Biochemist: The target is a stress protein from Paenibacillus, possibly just one domain of it. The binder is an antibody Fv, with each chain numbered sequentially.

Target: MYEHLVLLKVKDSFTAEQREETVKKALAFKEEVPGILGISAGVIETENPQHKQGFALALRLTFEDKQACLHYDAHPAHQAFLKEVGPYIEEIIIADYPF

Starting design: VH: QVQLPESGPRLVKPSETLSLTCSVSGESDPSPIYIDTWIRQHPGKGLEWIGNIYADGLTFYSPSLKTRLTISIDTSKNQFYLRLNSATAADTAVYYCAREILEKNDYFGYLPVGMVWGQGTTVTVSS VL: DIVMTQSPLSLPVTPGEPASISCRSSQSLLWIGRYYYLDWYLQKPGQSPQLLIYLASNRASGVPDRFSGSGSGTYFTLKISRVEAEDVGVYYCMQDLMNPETFGQGTKVEIK

A model of the two together, with the target as the first chain:
Amino acid sequence: MYEHLVLLKVKDSFTAEQREETVKKALAFKEEVPGILGISAGVIETENPQHKQGFALALRLTFEDKQACLHYDAHPAHQAFLKEVGPYIEEIIIADYPF
Amino acid sequence: QVQLPESGPRLVKPSETLSLTCSVSGESDPSPIYIDTWIRQHPGKGLEWIGNIYADGLTFYSPSLKTRLTISIDTSKNQFYLRLNSATAADTAVYYCAREILEKNDYFGYLPVGMVWGQGTTVTVSS
Amino acid sequence: DIVMTQSPLSLPVTPGEPASISCRSSQSLLWIGRYYYLDWYLQKPGQSPQLLIYLASNRASGVPDRFSGSGSGTYFTLKISRVEAEDVGVYYCMQDLMNPETFGQGTKVEIK
Repeated sequence: MYEHLVLLKVKDSFTAEQREETVKKALAFKEEVPGILGISAGVIETENPQHKQGFALALRLTFEDKQACLHYDAHPAHQAFLKEVGPYIEEIIIADYPF
Repeated sequence: QVQLPESGPRLVKPSETLSLTCSVSGESDPSPIYIDTWIRQHPGKGLEWIGNIYADGLTFYSPSLKTRLTISIDTSKNQFYLRLNSATAADTAVYYCAREILEKNDYFGYLPVGMVWGQGTTVTVSS
Repeated sequence: DIVMTQSPLSLPVTPGEPASISCRSSQSLLWIGRYYYLDWYLQKPGQSPQLLIYLASNRASGVPDRFSGSGSGTYFTLKISRVEAEDVGVYYCMQDLMNPETFGQGTKVEIK
């Protein structure tokens, strides 16, 4: 199995409503993209600013294998999501690992 | 080289549907990711984006046209289509199809590397 | 919608001299904090547009090195270091950041 973790830092202009809509679009990947075994996504509620480091959204995707993760990267649903959210993203942290 | 001929009726009567087909061929190094696009140019004017479609059928439309506009794709034929209902004289233009290519980047995922355009077809909406 | 404003709208040139075209966007074209989604196209007389520059500064394949793009944020420039007769036509900047994708008004380059 293969884990894909993403943290997003977003502009202040990206509203709470837009953040919740982004979470919903990410969760929909489970039905749109082959090879996703599990997904979670949410607005980060970490209270300590030193732990949060200004990040606002988190995504976790579990794939069958690394190839499924690579196919997700290229998938039209993922690319459309990046087009919509990308203008508001200031920073991305990605952690990929097999397990 | 890549070719994107547009085909369809060149004369459309008011209230009828403007319907065009773009056929894509000649790609020597096809990208795994592309976005198919319609653009038009009114006589003596600049370029206007109409809408686009992803290979999975996801579409985005210009807000001014979206109520009359349908874009569709047939990836098995490497074709995509424009349908603009209730045509008026204001829809008279040169219509271009284009393919936006996304290429894998060493630093981050896939990035757009611009569009390749068809030669355009003039559509006149007139009684 | 992101409004794209080009300057000048008409640019008469003498072959062999440099030319410069500016493009301003109504908001930053920055994507994921790293890339500027600004393209330049040339429409030669009687032809469809052809790509010159993508992601603000990258020359498309086959485009001569006399063409260069630069800029960041909301202000971008296309430069032609030494204009040739085949460079005449209408130049368009285009933003690819947000739908609807939008073009500048065009800059007509012609030999004087």

Where is the site?

Structural biologist: It covers a largely helical stretch from Asp73 to Tyr88, then continues through Ile89 into a strand ending around Ile94. All the structures are computed, as is every verdict on binding; nothing here is measured. Each design is compared with the template, the best design so far.

Biochemist: What does light Ile32Leu do?

Structural biologist: In CDR-L1, Ile32 rests against target Gly86 and Ile89, and its backbone hydrogen-bonds to that of Gly86. The substitution is predicted to be tolerated, and the template stays. Leucine loses the packing against Gly86 but keeps Ile89 and the hydrogen bond, which probably matters more than side-chain branching.

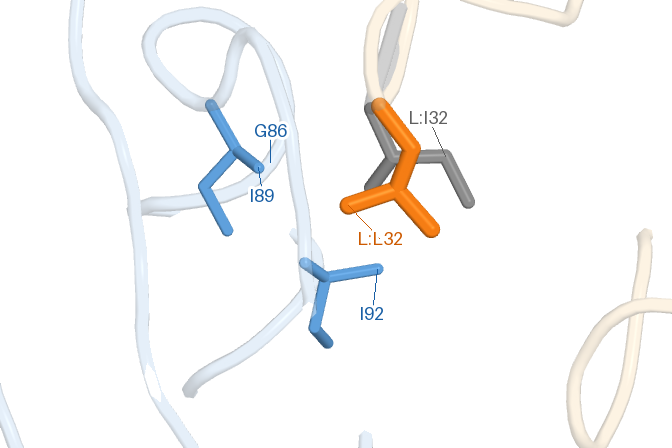
Light Ile32Leu near target Gly86, Ile89 and Ile92, with the old side chain gray, the new one orange and target residues blue. Here and below, any dashes link polar atoms that lie close in one sampled model; the text goes by what most predictions agree on, which may be fewer bonds.

Biochemist: And its neighbor, light Trp31Phe?

Structural biologist: Trp31 lies against target Leu82, Gly86 and Pro87 and hydrogen-bonds to the Leu82 backbone. This design is a better predicted binder and becomes the template. Phenylalanine covers the same residues without the hydrogen bond, suggesting that the fit of a nonpolar ring is what counts here.

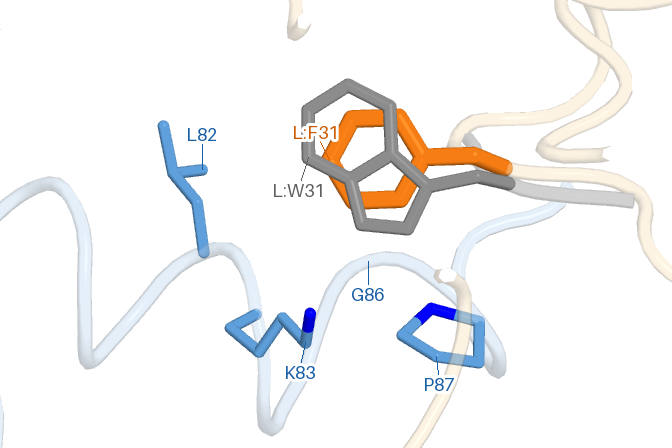
Light Trp31Phe with target Leu82, Lys83, Gly86 and Pro87.

Biochemist: What about heavy Leu58Trp?

Structural biologist: Leu58, in CDR-H2, only grazes target Ala80. Predicted affinity is lower with tryptophan, so leucine stays. The indole merely brushes target Glu32 and Ala77, apparently adding bulk without finding a pocket.

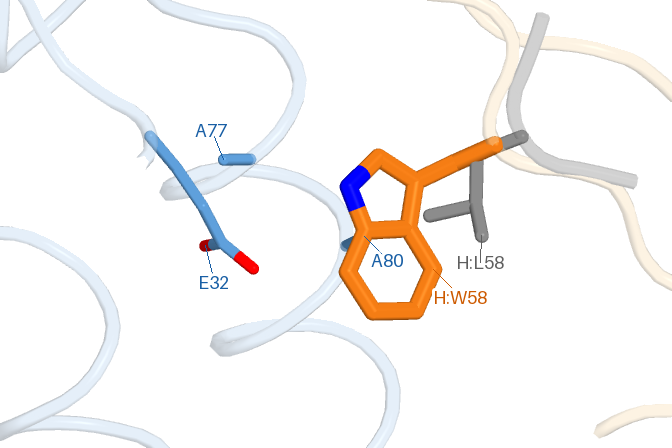
Heavy Leu58Trp with target Glu32, Ala77 and Ala80.

Biochemist: How does light Gly33His fare?

Structural biologist: Gly33 makes a backbone-to-backbone hydrogen bond with target Ile89. The substitution is predicted to be severely damaging and is dropped. That bond disappears, and histidine scarcely reaches target Glu90. Light Ile32 also loses its hydrogen bond to Gly86, and light Phe31 its contact with Pro87. The loop probably needs glycine's small size or backbone freedom to sit so close.

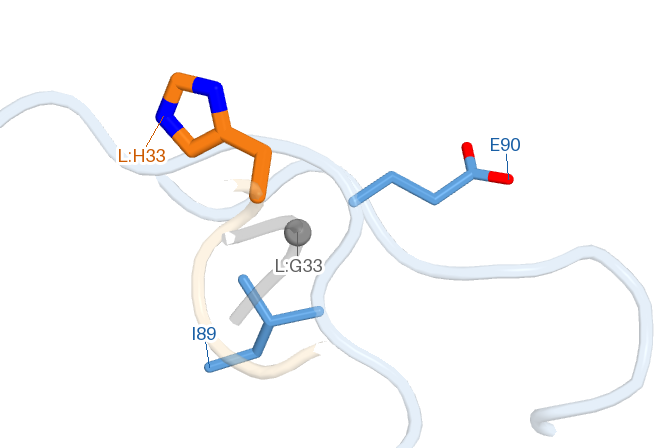
Light Gly33His with target Ile89 and Glu90.

Biochemist: Back in CDR-H2, what about heavy Leu58Phe?

Structural biologist: Again this replaces a leucine in only faint contact with target Ala80. The design is a poorer predicted binder and is set aside. Phenylalanine does settle against Ala80, so the contacts don't explain the loss. Taken with tryptophan, it suggests that aromatic bulk suits this position badly.

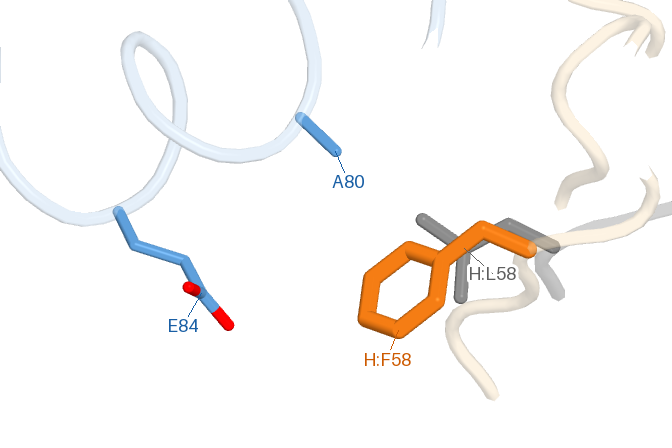
Heavy Leu58Phe with target Ala80 and Glu84.

Biochemist: And heavy Phe60His, in the same loop?

Structural biologist: Phe60 leans on target Ala80. Predicted affinity is about the same, and the template is unchanged. Histidine makes no lasting contact with the target, so the original contact seems to contribute little.

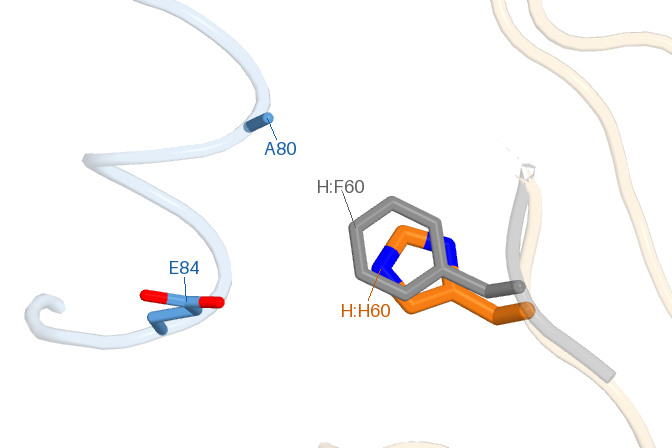
Heavy Phe60His with target Ala80 and Glu84.

Biochemist: What happens with heavy Tyr54Gly?

Structural biologist: Tyr54, also in CDR-H2, lies across target Pro76, Gln79 and Ala80. Its removal is predicted to diminish binding sharply, so tyrosine stays. Glycine keeps none of that contact. Heavy Phe60 also leaves Ala80, heavy Leu102 leaves Gln79, and light Glu101 loses its salt bridge to target Lys83. The ring seems to seat both chains on the helix.

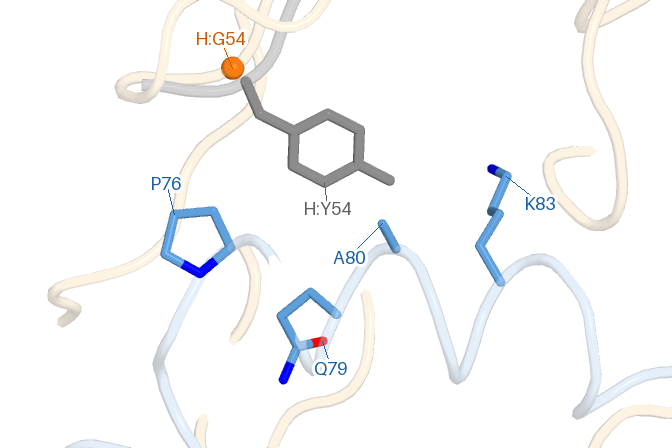
Heavy Tyr54Gly with target Pro76, Gln79, Ala80 and Lys83.

Biochemist: What about light Leu97Tyr?

Structural biologist: Leu97, in CDR-L3, sits against target Pro87. The design is a far poorer predicted binder and is discarded. Yet tyrosine keeps that contact and adds hydrogen bonds to target Lys11 and the Pro87 backbone, while heavy Phe60 picks up target Glu84. These contacts don't account for the result; strain from fitting the ring is one possibility.

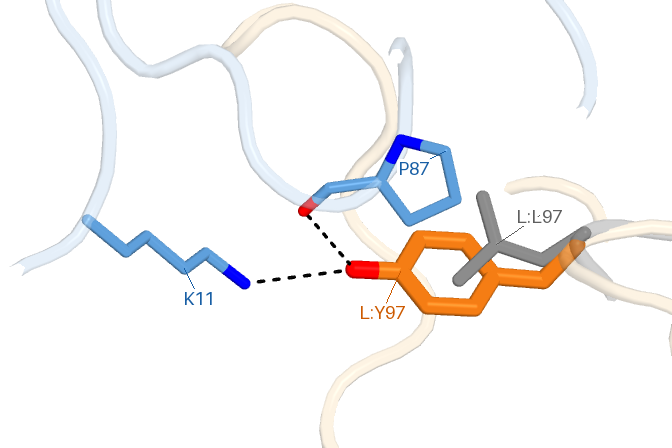
Light Leu97Tyr with target Lys11 and Pro87.

Biochemist: How about heavy Ile33Arg?

Structural biologist: Ile33, in CDR-H1, touches target Ala74 and Gln79. Arginine is predicted to be tolerated, though it isn't carried forward. It retains only Ala74 and forms no salt bridge, while heavy Phe108 gains target Ile94. Arginine's long aliphatic stem may stand in for isoleucine.

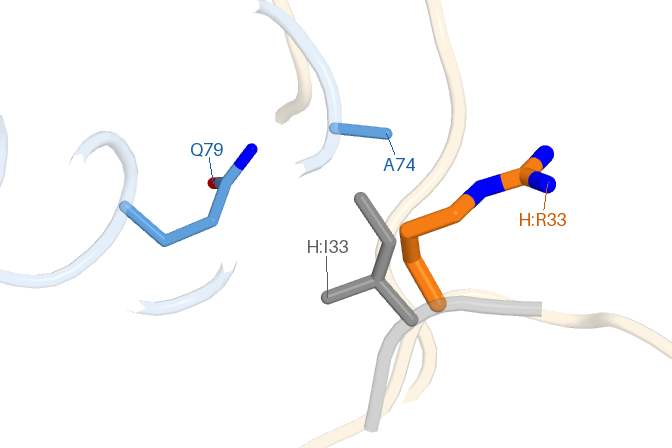
Heavy Ile33Arg with target Ala74 and Gln79.

Biochemist: And heavy Asp56Asn?

Structural biologist: Asp56, in CDR-H2, rests against target Pro76. The substitution is predicted to boost binding and joins light Phe31 in the template. Asparagine makes the same contact with nearly the same shape. The likely difference is charge, since a neutral amide costs less than a carboxylate to shield from water beside a proline.

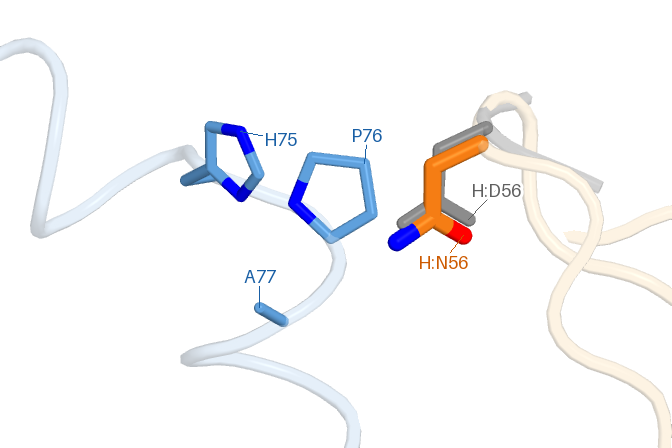
Heavy Asp56Asn with target His75, Pro76 and Ala77.

Biochemist: What does light Met98Gln do?

Structural biologist: Met98, in CDR-L3, nestles against target Pro87 and Tyr88. Predicted affinity hardly moves, and methionine remains. Glutamine only skims those residues and Lys83, so close nonpolar packing appears dispensable here.

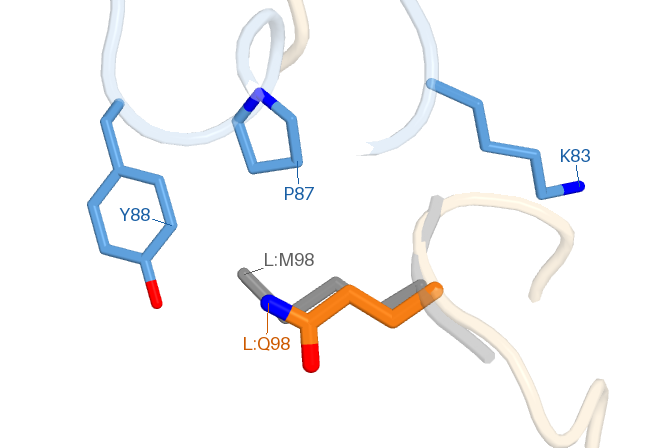
Light Met98Gln with target Lys83, Pro87 and Tyr88.

Biochemist: In CDR-H3, what about heavy Tyr110Leu?

Structural biologist: Tyr110 lies against target Asp73 and Ala74. The substitution is predicted to be damaging and isn't kept. Leucine touches both and adds Gln79, but heavy Ile33 loses Gln79 and heavy Lys104 loses its salt bridge to Asp73. The broad ring may help hold the surrounding residues in place.

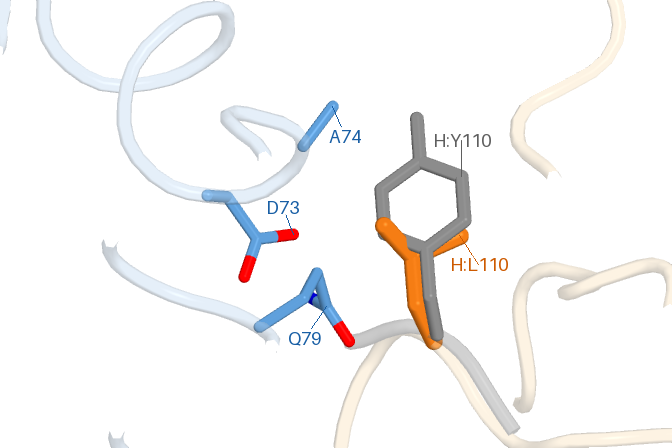
Heavy Tyr110Leu with target Asp73, Ala74 and Gln79.

Biochemist: And heavy Pro112Ala, further along that loop?

Structural biologist: Pro112 has no consistent contact with the target. Alanine is predicted to be advantageous and enters the template. It makes no steady contact either, but heavy Phe108 gains target Ile94 and light Ile32 gains packing against Gly86, while heavy Ile33 loses Gln79. The effect looks indirect: releasing proline's backbone constraint may let CDR-H3 settle differently.

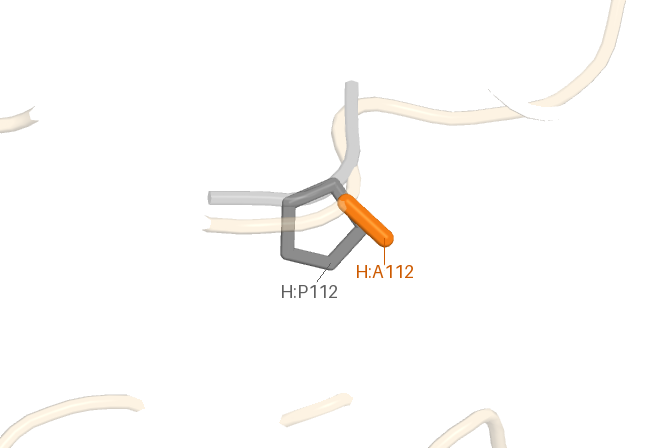
Heavy Pro112Ala, with no target residue near enough to be drawn.

Biochemist: What about heavy Tyr110Glu?

Structural biologist: This replaces the tyrosine ring beside target Asp73 and Ala74 with an acid. Predicted affinity is lower, so tyrosine stays. Glutamate hydrogen-bonds to Gln79, which heavy Ile33 also regains, but it gives up the ring's packing and puts a negative charge near Asp73. Repulsion probably contributes, though the result with neutral leucine suggests that the ring itself matters.

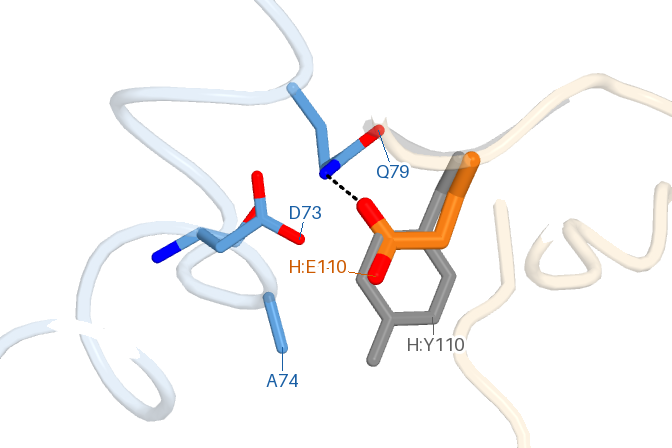
Heavy Tyr110Glu with target Asp73, Ala74 and Gln79.

Biochemist: And heavy Ile33Leu?

Structural biologist: In this template, Ile33 touches just target Ala74. The substitution is predicted to be neutral and isn't adopted. Leucine keeps that contact, as arginine does, so the position seems undemanding.

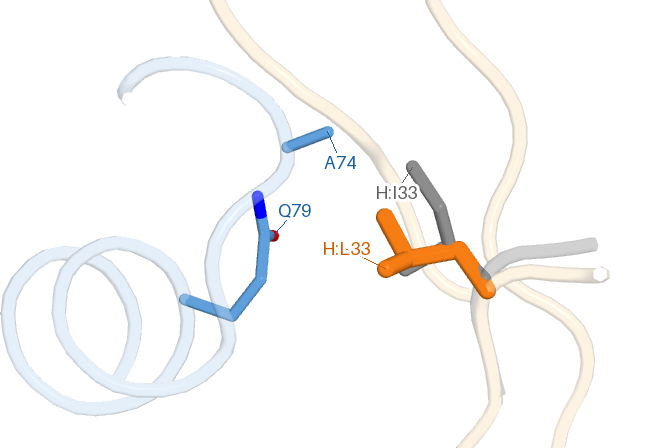
Heavy Ile33Leu with target Ala74 and Gln79.

Biochemist: Which design is best overall?

Structural biologist: The one carrying light Trp31Phe, heavy Asp56Asn and heavy Pro112Ala. It is a far better predicted binder than the starting design, and its interface is modelled with confidence.

Final design: VH: QVQLPESGPRLVKPSETLSLTCSVSGESDPSPIYIDTWIRQHPGKGLEWIGNIYANGLTFYSPSLKTRLTISIDTSKNQFYLRLNSATAADTAVYYCAREILEKNDYFGYLAVGMVWGQGTTVTVSS VL: DIVMTQSPLSLPVTPGEPASISCRSSQSLLFIGRYYYLDWYLQKPGQSPQLLIYLASNRASGVPDRFSGSGSGTYFTLKISRVEAEDVGVYYCMQDLMNPETFGQGTKVEIK

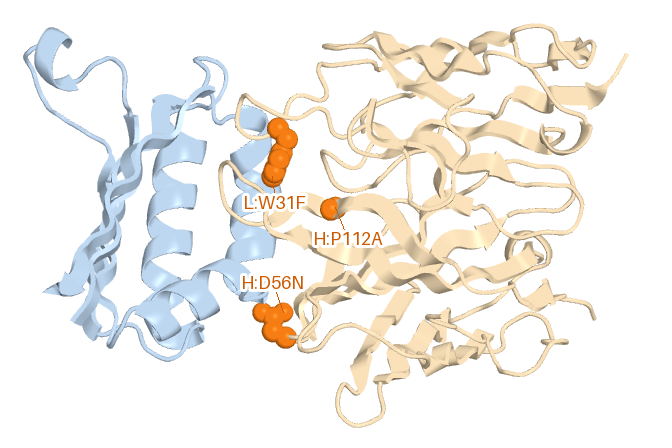
The final complex, with the target pale blue, the binder pale orange and side chains that differ from the start as orange spheres.

Biochemist: So what does this target want from a binder?

Structural biologist: The predictions favor aromatic rings along the helical stretch: heavy Tyr54 over target Pro76, Gln79 and Ala80, heavy Tyr110 at Asp73 and Ala74, and light Phe31 against Leu82, Gly86 and Pro87. They also favor close backbone pairing of light Ile32 and Gly33 with target Gly86 and Ile89, a neutral amide at heavy 56, and alanine over proline at heavy 112.

The model retains salt bridges from heavy Lys104 to target Asp73 and from light Asp96 and Glu101 to Lys83, plus heavy Phe108 against Leu82, Ile92 and Ile94, although no substitution tests these directly. Heavy 33 and 60 and light 32 and 98 accept the alternatives tried.

The predictions argue against bulk at light 33, aromatic rings at heavy 58, tyrosine at light 97, and stripping the ring from heavy 54 or 110, including putting an acid beside target Asp73.